User: My target is a Fur family peroxide stress response transcriptional regulator. How does my starting design, a 65-residue minibinder, sit on it?

Target: MRYSRQRELVLRQVQNRCDHPTADDIYLAIREDCPGLSLGTVYRNLNGLVEMGRVRRVSIPGMADRFDRTLSEHDHLYCTRCGKVEDVFLDKTAINQMIEARKDLAIEHVSLNLYGLCSACREAGRS

Starting design: QPIYLKIMILLKDKDSSPEKVRELAMELAEKVAKQLDENVLIEAFAAEDEEQFKEALKEFIKRNQ

The two are predicted to dock like this:
Amino acid sequence: MRYSRQRELVLRQVQNRCDHPTADDIYLAIREDCPGLSLGTVYRNLNGLVEMGRVRRVSIPGMADRFDRTLSEHDHLYCTRCGKVEDVFLDKTAINQMIEARKDLAIEHVSLNLYGLCSACREAGRS
Amino acid sequence: QPIYLKIMILLKDKDSSPEKVRELAMELAEKVAKQLDENVLIEAFAAEDEEQFKEALKEFIKRNQ
């Protein structure tokens, strides 16, 4: 696979952040270092990195995709005020046992989706 | 501020009973709520496909903006 400086810059943006950036966030962060870079090119590089297993895509219907440096499975809180995504780490042992015990259901996938105020928005709402 | 928990259960077979799916979703939701320090409002949701889930999520976000 051919080396690409643009792809490397995009990957580093995802790897160096914990805020799950959008393609727009990444574009704005690197546009001065890479003149002529388009938002479309950033998105194409992100799609390639997801296909290669180097980043994870976090999709929320009706919202821009976000990109996550953490490759292991975990859950997310979607902030209904600011739109940011926060990681949620749940002990899945009992949850997975309950799913596996339901042999009367042909379960393909279970998704846990959390919505509310993130830590920052909760603190900002305090007087 | 409450946290809303939606649980999507995607099935391989569309002929499964919706009541069994809802029952499992509520049981899972109770386990999740016990791990959270917040006031948790739970919506259990059984979906047959990913598009049904996406539409429900859009409505939820719109309702809570």

Expert: The binder's strand pairs backbone to backbone with target E108 through Y115. Its first helix covers target L90, I95, M98 and I99, and its second rests against target P61 and Y115. All structures and binding outcomes here are computed, with no experiment behind them.

Each mutant is built on and compared with the parent, the best design so far. Edits are always in the binder, and residues numbered above 65 are the target's.

User: What does K54L do in the second helix?

Expert: Predicted binding stays about level, so the parent stands. K54 touches target P61, while leucine finds no steady partner, suggesting that this contact is dispensable.

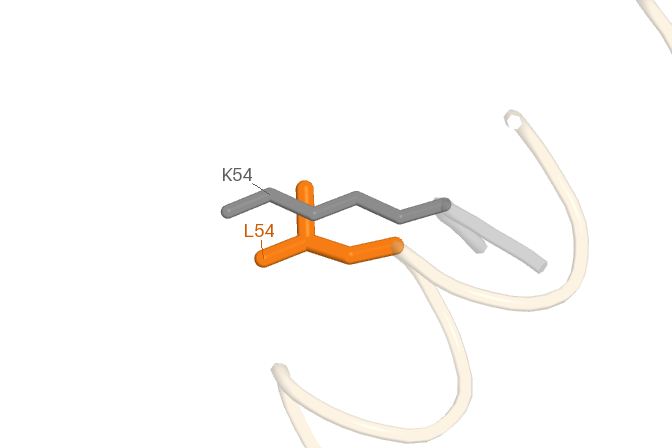
K54L with the old binder overlaid on the new pose, old side chain gray and new orange; target residues, otherwise blue, are too distant to appear. Only one of the repeated predictions is pictured each time, with dashes for its possible hydrogen bonds; the text follows the consensus of the predictions, so the two can differ.

User: And K6G in the strand?

Expert: It is predicted to boost binding and becomes the parent. Glycine keeps the pairing with target N113 and adds a hydrogen bond from its backbone to that residue. Removing the side chain may let the strands settle together.

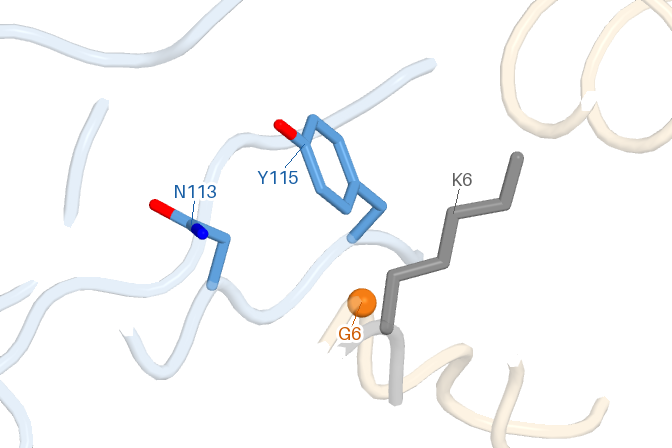
K6G beside target N113 and Y115.

User: What about Q1V, L10F and Q35I?

Expert: This mutant is predicted to diminish binding and is dropped. V1 still touches target L117, but F10 loses leucine's packing against E108. In the first helix, I35 reaches target I95 but cannot make glutamine's hydrogen bond to the D91 backbone. Either loss could matter.

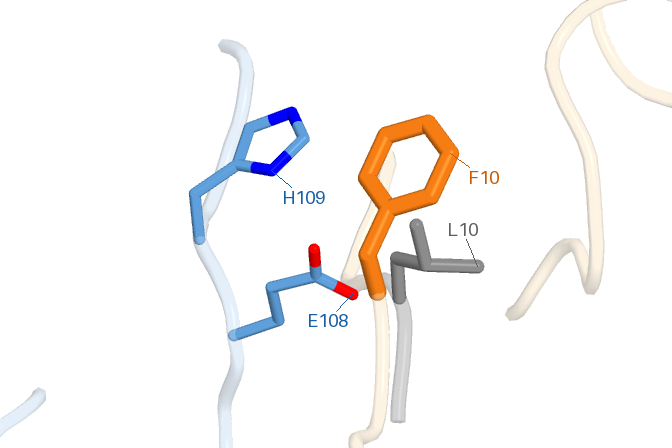
L10F beside target E108 and H109.

User: Does K12E, just past the strand, matter?

Expert: Binding is predicted to hold steady, and K12 stays. Glutamate keeps the backbone bond to target A106 and contact with E108, losing only I107. Charge seems to count for little here.

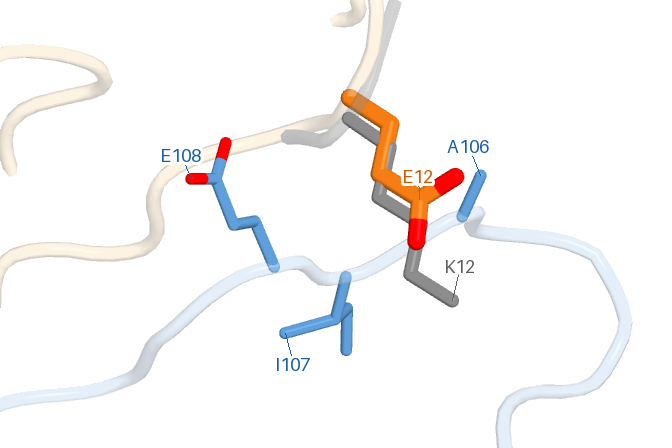
K12E with target A106, I107 and E108.

User: How do G6E, M8V and K12R fare?

Expert: They diminish predicted binding, so the parent remains. E6 reaches target Y115 and replaces glycine's extra backbone bond to N113 with a side-chain bond. V8 preserves the pairing with S111, and R12 trades packing against I107 for a bond to its backbone. No single cause can be separated out.

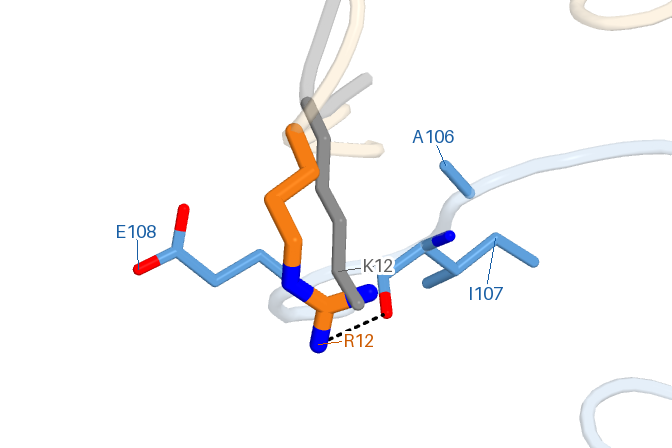
K12R with target A106, I107 and E108.

User: And G6H alone?

Expert: Histidine is predicted to diminish binding, so G6 stays. It leans on target Y115 but loses the extra backbone bond to N113. Lysine and glutamate lack that bond too, which may explain glycine's advantage.

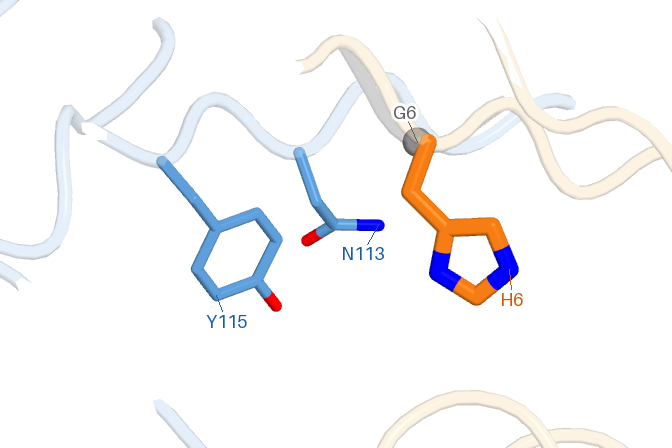
G6H beside target N113 and Y115.

User: What comes of M8V, I61A and N64F?

Expert: A boost in binding is predicted, and all three carry forward. V8 keeps the strand pairing, while binder position 61 makes little contact before or after. N64 has no steady partner, whereas F64 lies against target T80 and Y115. The ring plausibly extends the second helix's interface, though its effect is not isolated.

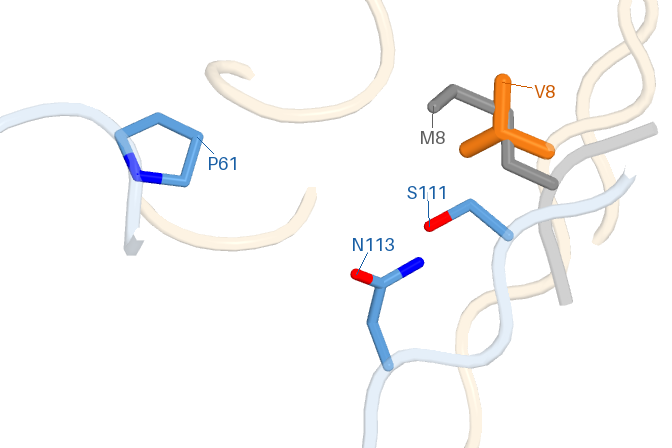
M8V with target P61, S111 and N113.

User: What about E27D in the first helix?

Expert: Modelled binding hardly moves, and E27 is retained. The shorter aspartate exchanges a salt bridge to target R102 for contact with M98, apparently an even trade.

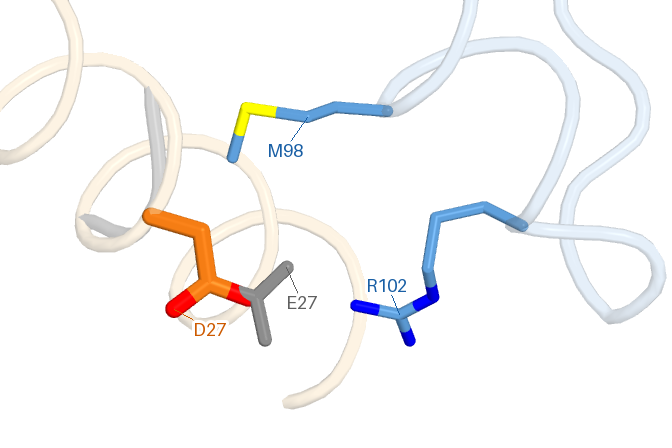
E27D near target M98 and R102.

User: And Q1S, I7V and F60M?

Expert: No real change in binding is predicted, so none is kept. S1 loses the backbone bond to target R122 and only grazes L117. V7 still meets L112, and M60 covers N113 and Y115 as phenylalanine does, so the hydrophobic contacts survive.

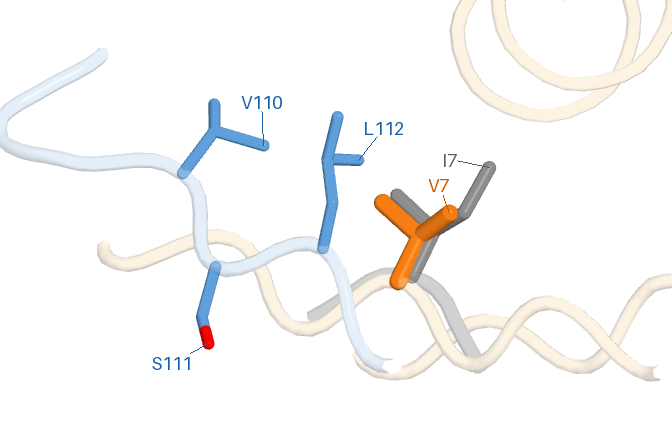
I7V beside target V110, S111 and L112.

User: What if Q1S and I7V come with K31E?

Expert: This combination is predicted to boost binding and becomes the parent. S1 gives up packing on target L117 but keeps the backbone bond to R122, while V7 and E31 retain L112 and M98. Elsewhere, binder I3 gains target L77 and L36 gains V88. The previous mutant points toward K31E, but it also carries F60M, so the credit is uncertain.

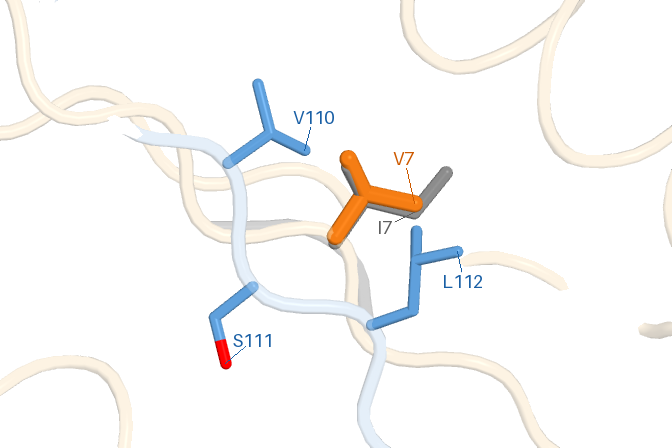
I7V with target V110, S111 and L112.

User: How about V7N, E23Q and L24R?

Expert: They are expected to diminish binding and are discarded. N7 puts a polar group against target L112, Q23 loses the salt bridge to R102, and R24 brings positive charge near that same arginine. These costs may outweigh R24's new bond to the M98 backbone.

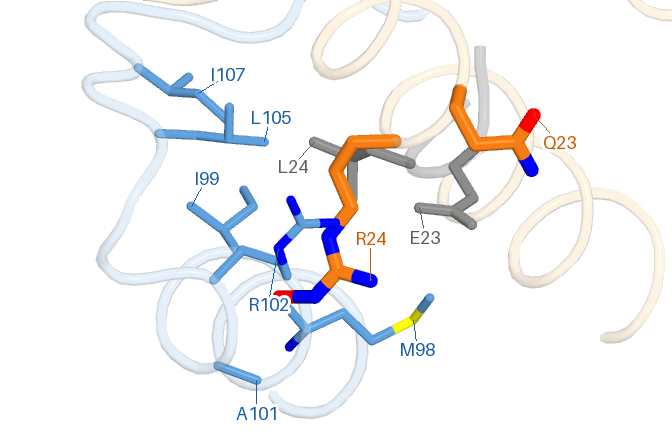
L24R and E23Q among target M98, I99, A101, R102, L105 and I107.

User: What do S1L, P2Y and F53R do?

Expert: Predicted binding diminishes, leaving the parent in place. L1 touches target L117 and R122 but loses the backbone bond, and position 2 remains peripheral. In the second helix, R53 swaps aromatic packing on target H109 and S111 for a hydrogen bond to S111, possibly a poor exchange.

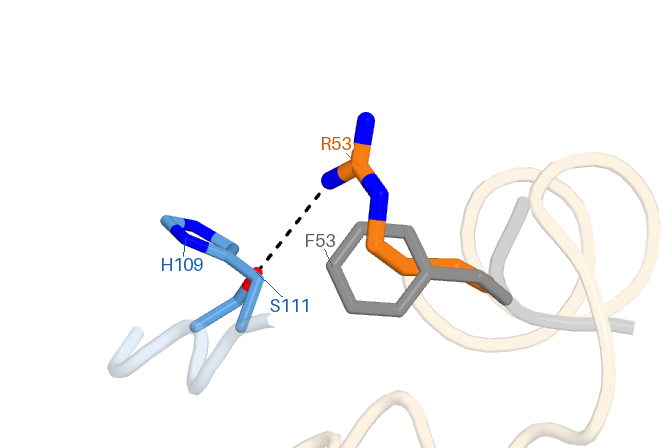
F53R beside target H109 and S111.

User: And V8W, E23Y and L24I?

Expert: These are predicted to diminish binding sharply, and none is kept. Y23 forfeits the salt bridge to target R102, and I24 loses L105. W8 still pairs with S111, but binder I3, Y4 and G6 all lose contacts, hinting that the strand is disturbed.

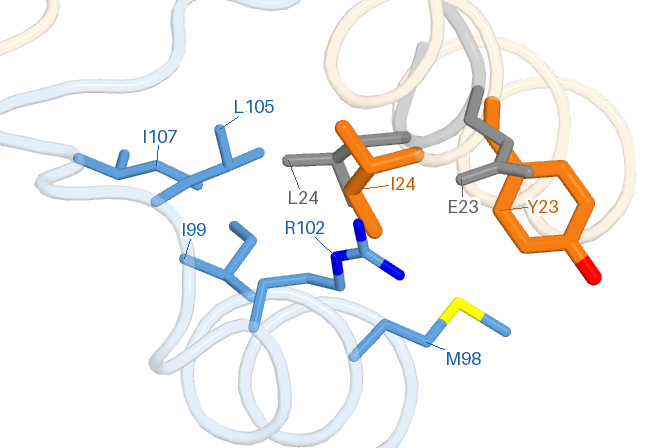
L24I and E23Y among target M98, I99, R102, L105 and I107.

User: What happens with I3T, L5Y and K12R?

Expert: Computed binding is greatly diminished, so the parent stands. T3 and Y5 give up hydrophobic packing against target L77, L112 and L114, and the backbone pairing with Y115 shifts from binder Y4 to Y5. R12 loses the bond to A106. The strand appears to loosen at both ends.

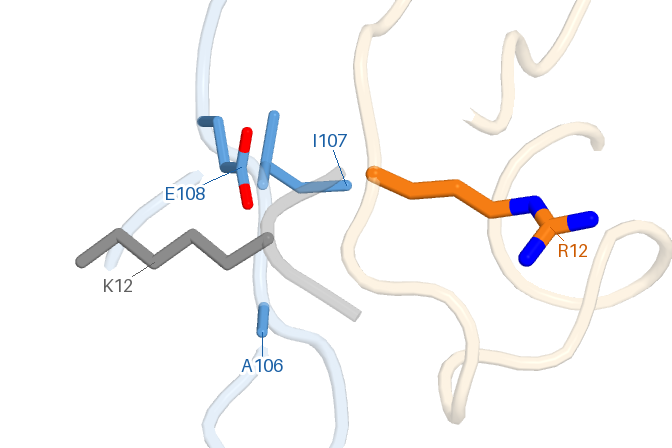
K12R near target A106, I107 and E108, with the old binder overlaid on the new pose.

User: What about L11K, L24Y and L57M?

Expert: The prediction is diminished binding, and the mutant is set aside. Y24 reaches more of the target than leucine, bonding to the M98 and I99 backbones, while position 11 stays marginal. However, M57 only brushes target P61, and binder I3 and L5 lose L114 and L112 respectively. The local gain may come at the strand's expense.

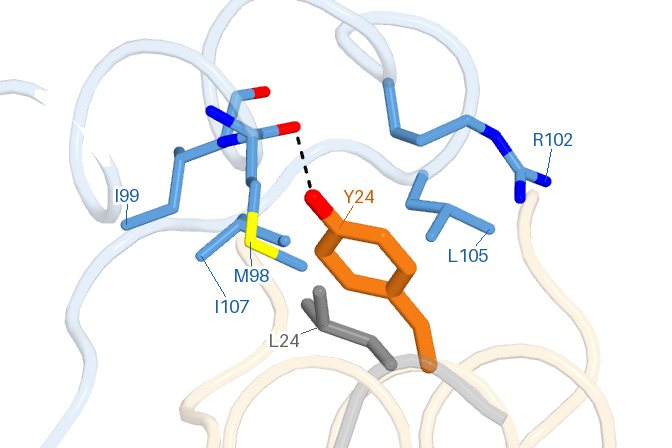
L24Y among target M98, I99, R102, L105 and I107.

User: And L10Y, K12H and F64L?

Expert: Together they are predicted to diminish binding, so nothing carries forward. The backbone bonds persist, but Y10 loses packing against target E108, H12 against I107 and L64 against T80. Thinner side-chain contact is a likely reason.

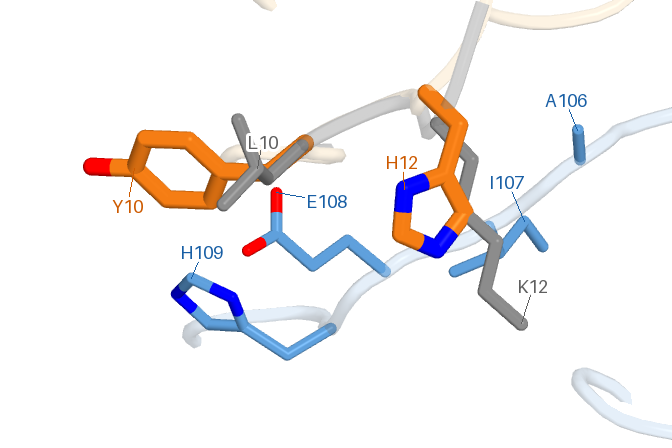
L10Y and K12H with target A106, I107, E108 and H109.

User: How do L10T, K20E and F64S turn out?

Expert: Predicted binding diminishes steeply, and the parent is kept. T10 retains leucine's contacts. E20 gains a salt bridge to target R102 but leaves L105 and puts negative charge beside D104. The small S64 loses both T80 and Y115. Repulsion and lost packing may both contribute.

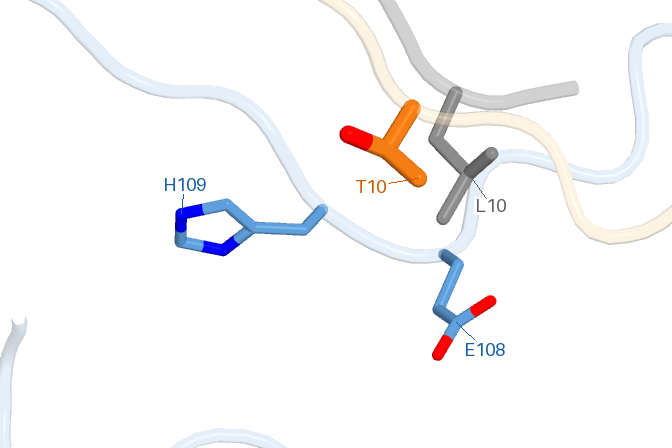
L10T beside target E108 and H109.

User: Which design is best overall, and what does this target want?

Expert: The best carries Q1S, K6G, I7V, M8V, K31E, I61A and N64F. Together they are predicted to boost binding greatly over the start, with a confidently modelled interface.

Final design: SPIYLGVVILLKDKDSSPEKVRELAMELAEEVAKQLDENVLIEAFAAEDEEQFKEALKEFAKRFQ

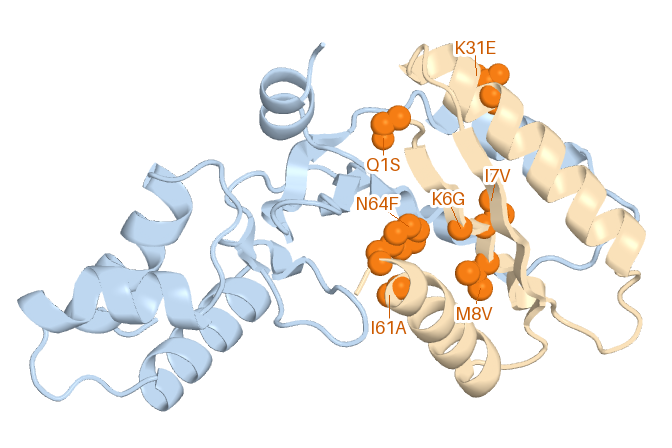
The final complex, with the target pale blue, the binder pale orange and side chains that differ from the start as orange spheres.

The predictions favor a binder strand paired along target E108 to Y115, with glycine at position 6 opposite N113, the only gain traced to a single edit. Aliphatic side chains at 3, 5, 7 and 9 cover target L77, L114, L112, V110 and I107.

In the first helix, they favor an acid at 23 for target R102, leucine at 24 near L105, hydrophobic residues at 28, 32 and 36, and glutamine at 35 to bond with D91. In the second, they favor phenylalanine at 53 against target H109 and S111 and at 64 against T80 and Y115. K12E, E27D and K54L are each tolerated.

The main things to avoid, mostly inferred from combined edits, are larger side chains at 6, polar replacements on the strand's hydrophobic face, like charges beside target R102 or D104, and smaller residues at 64.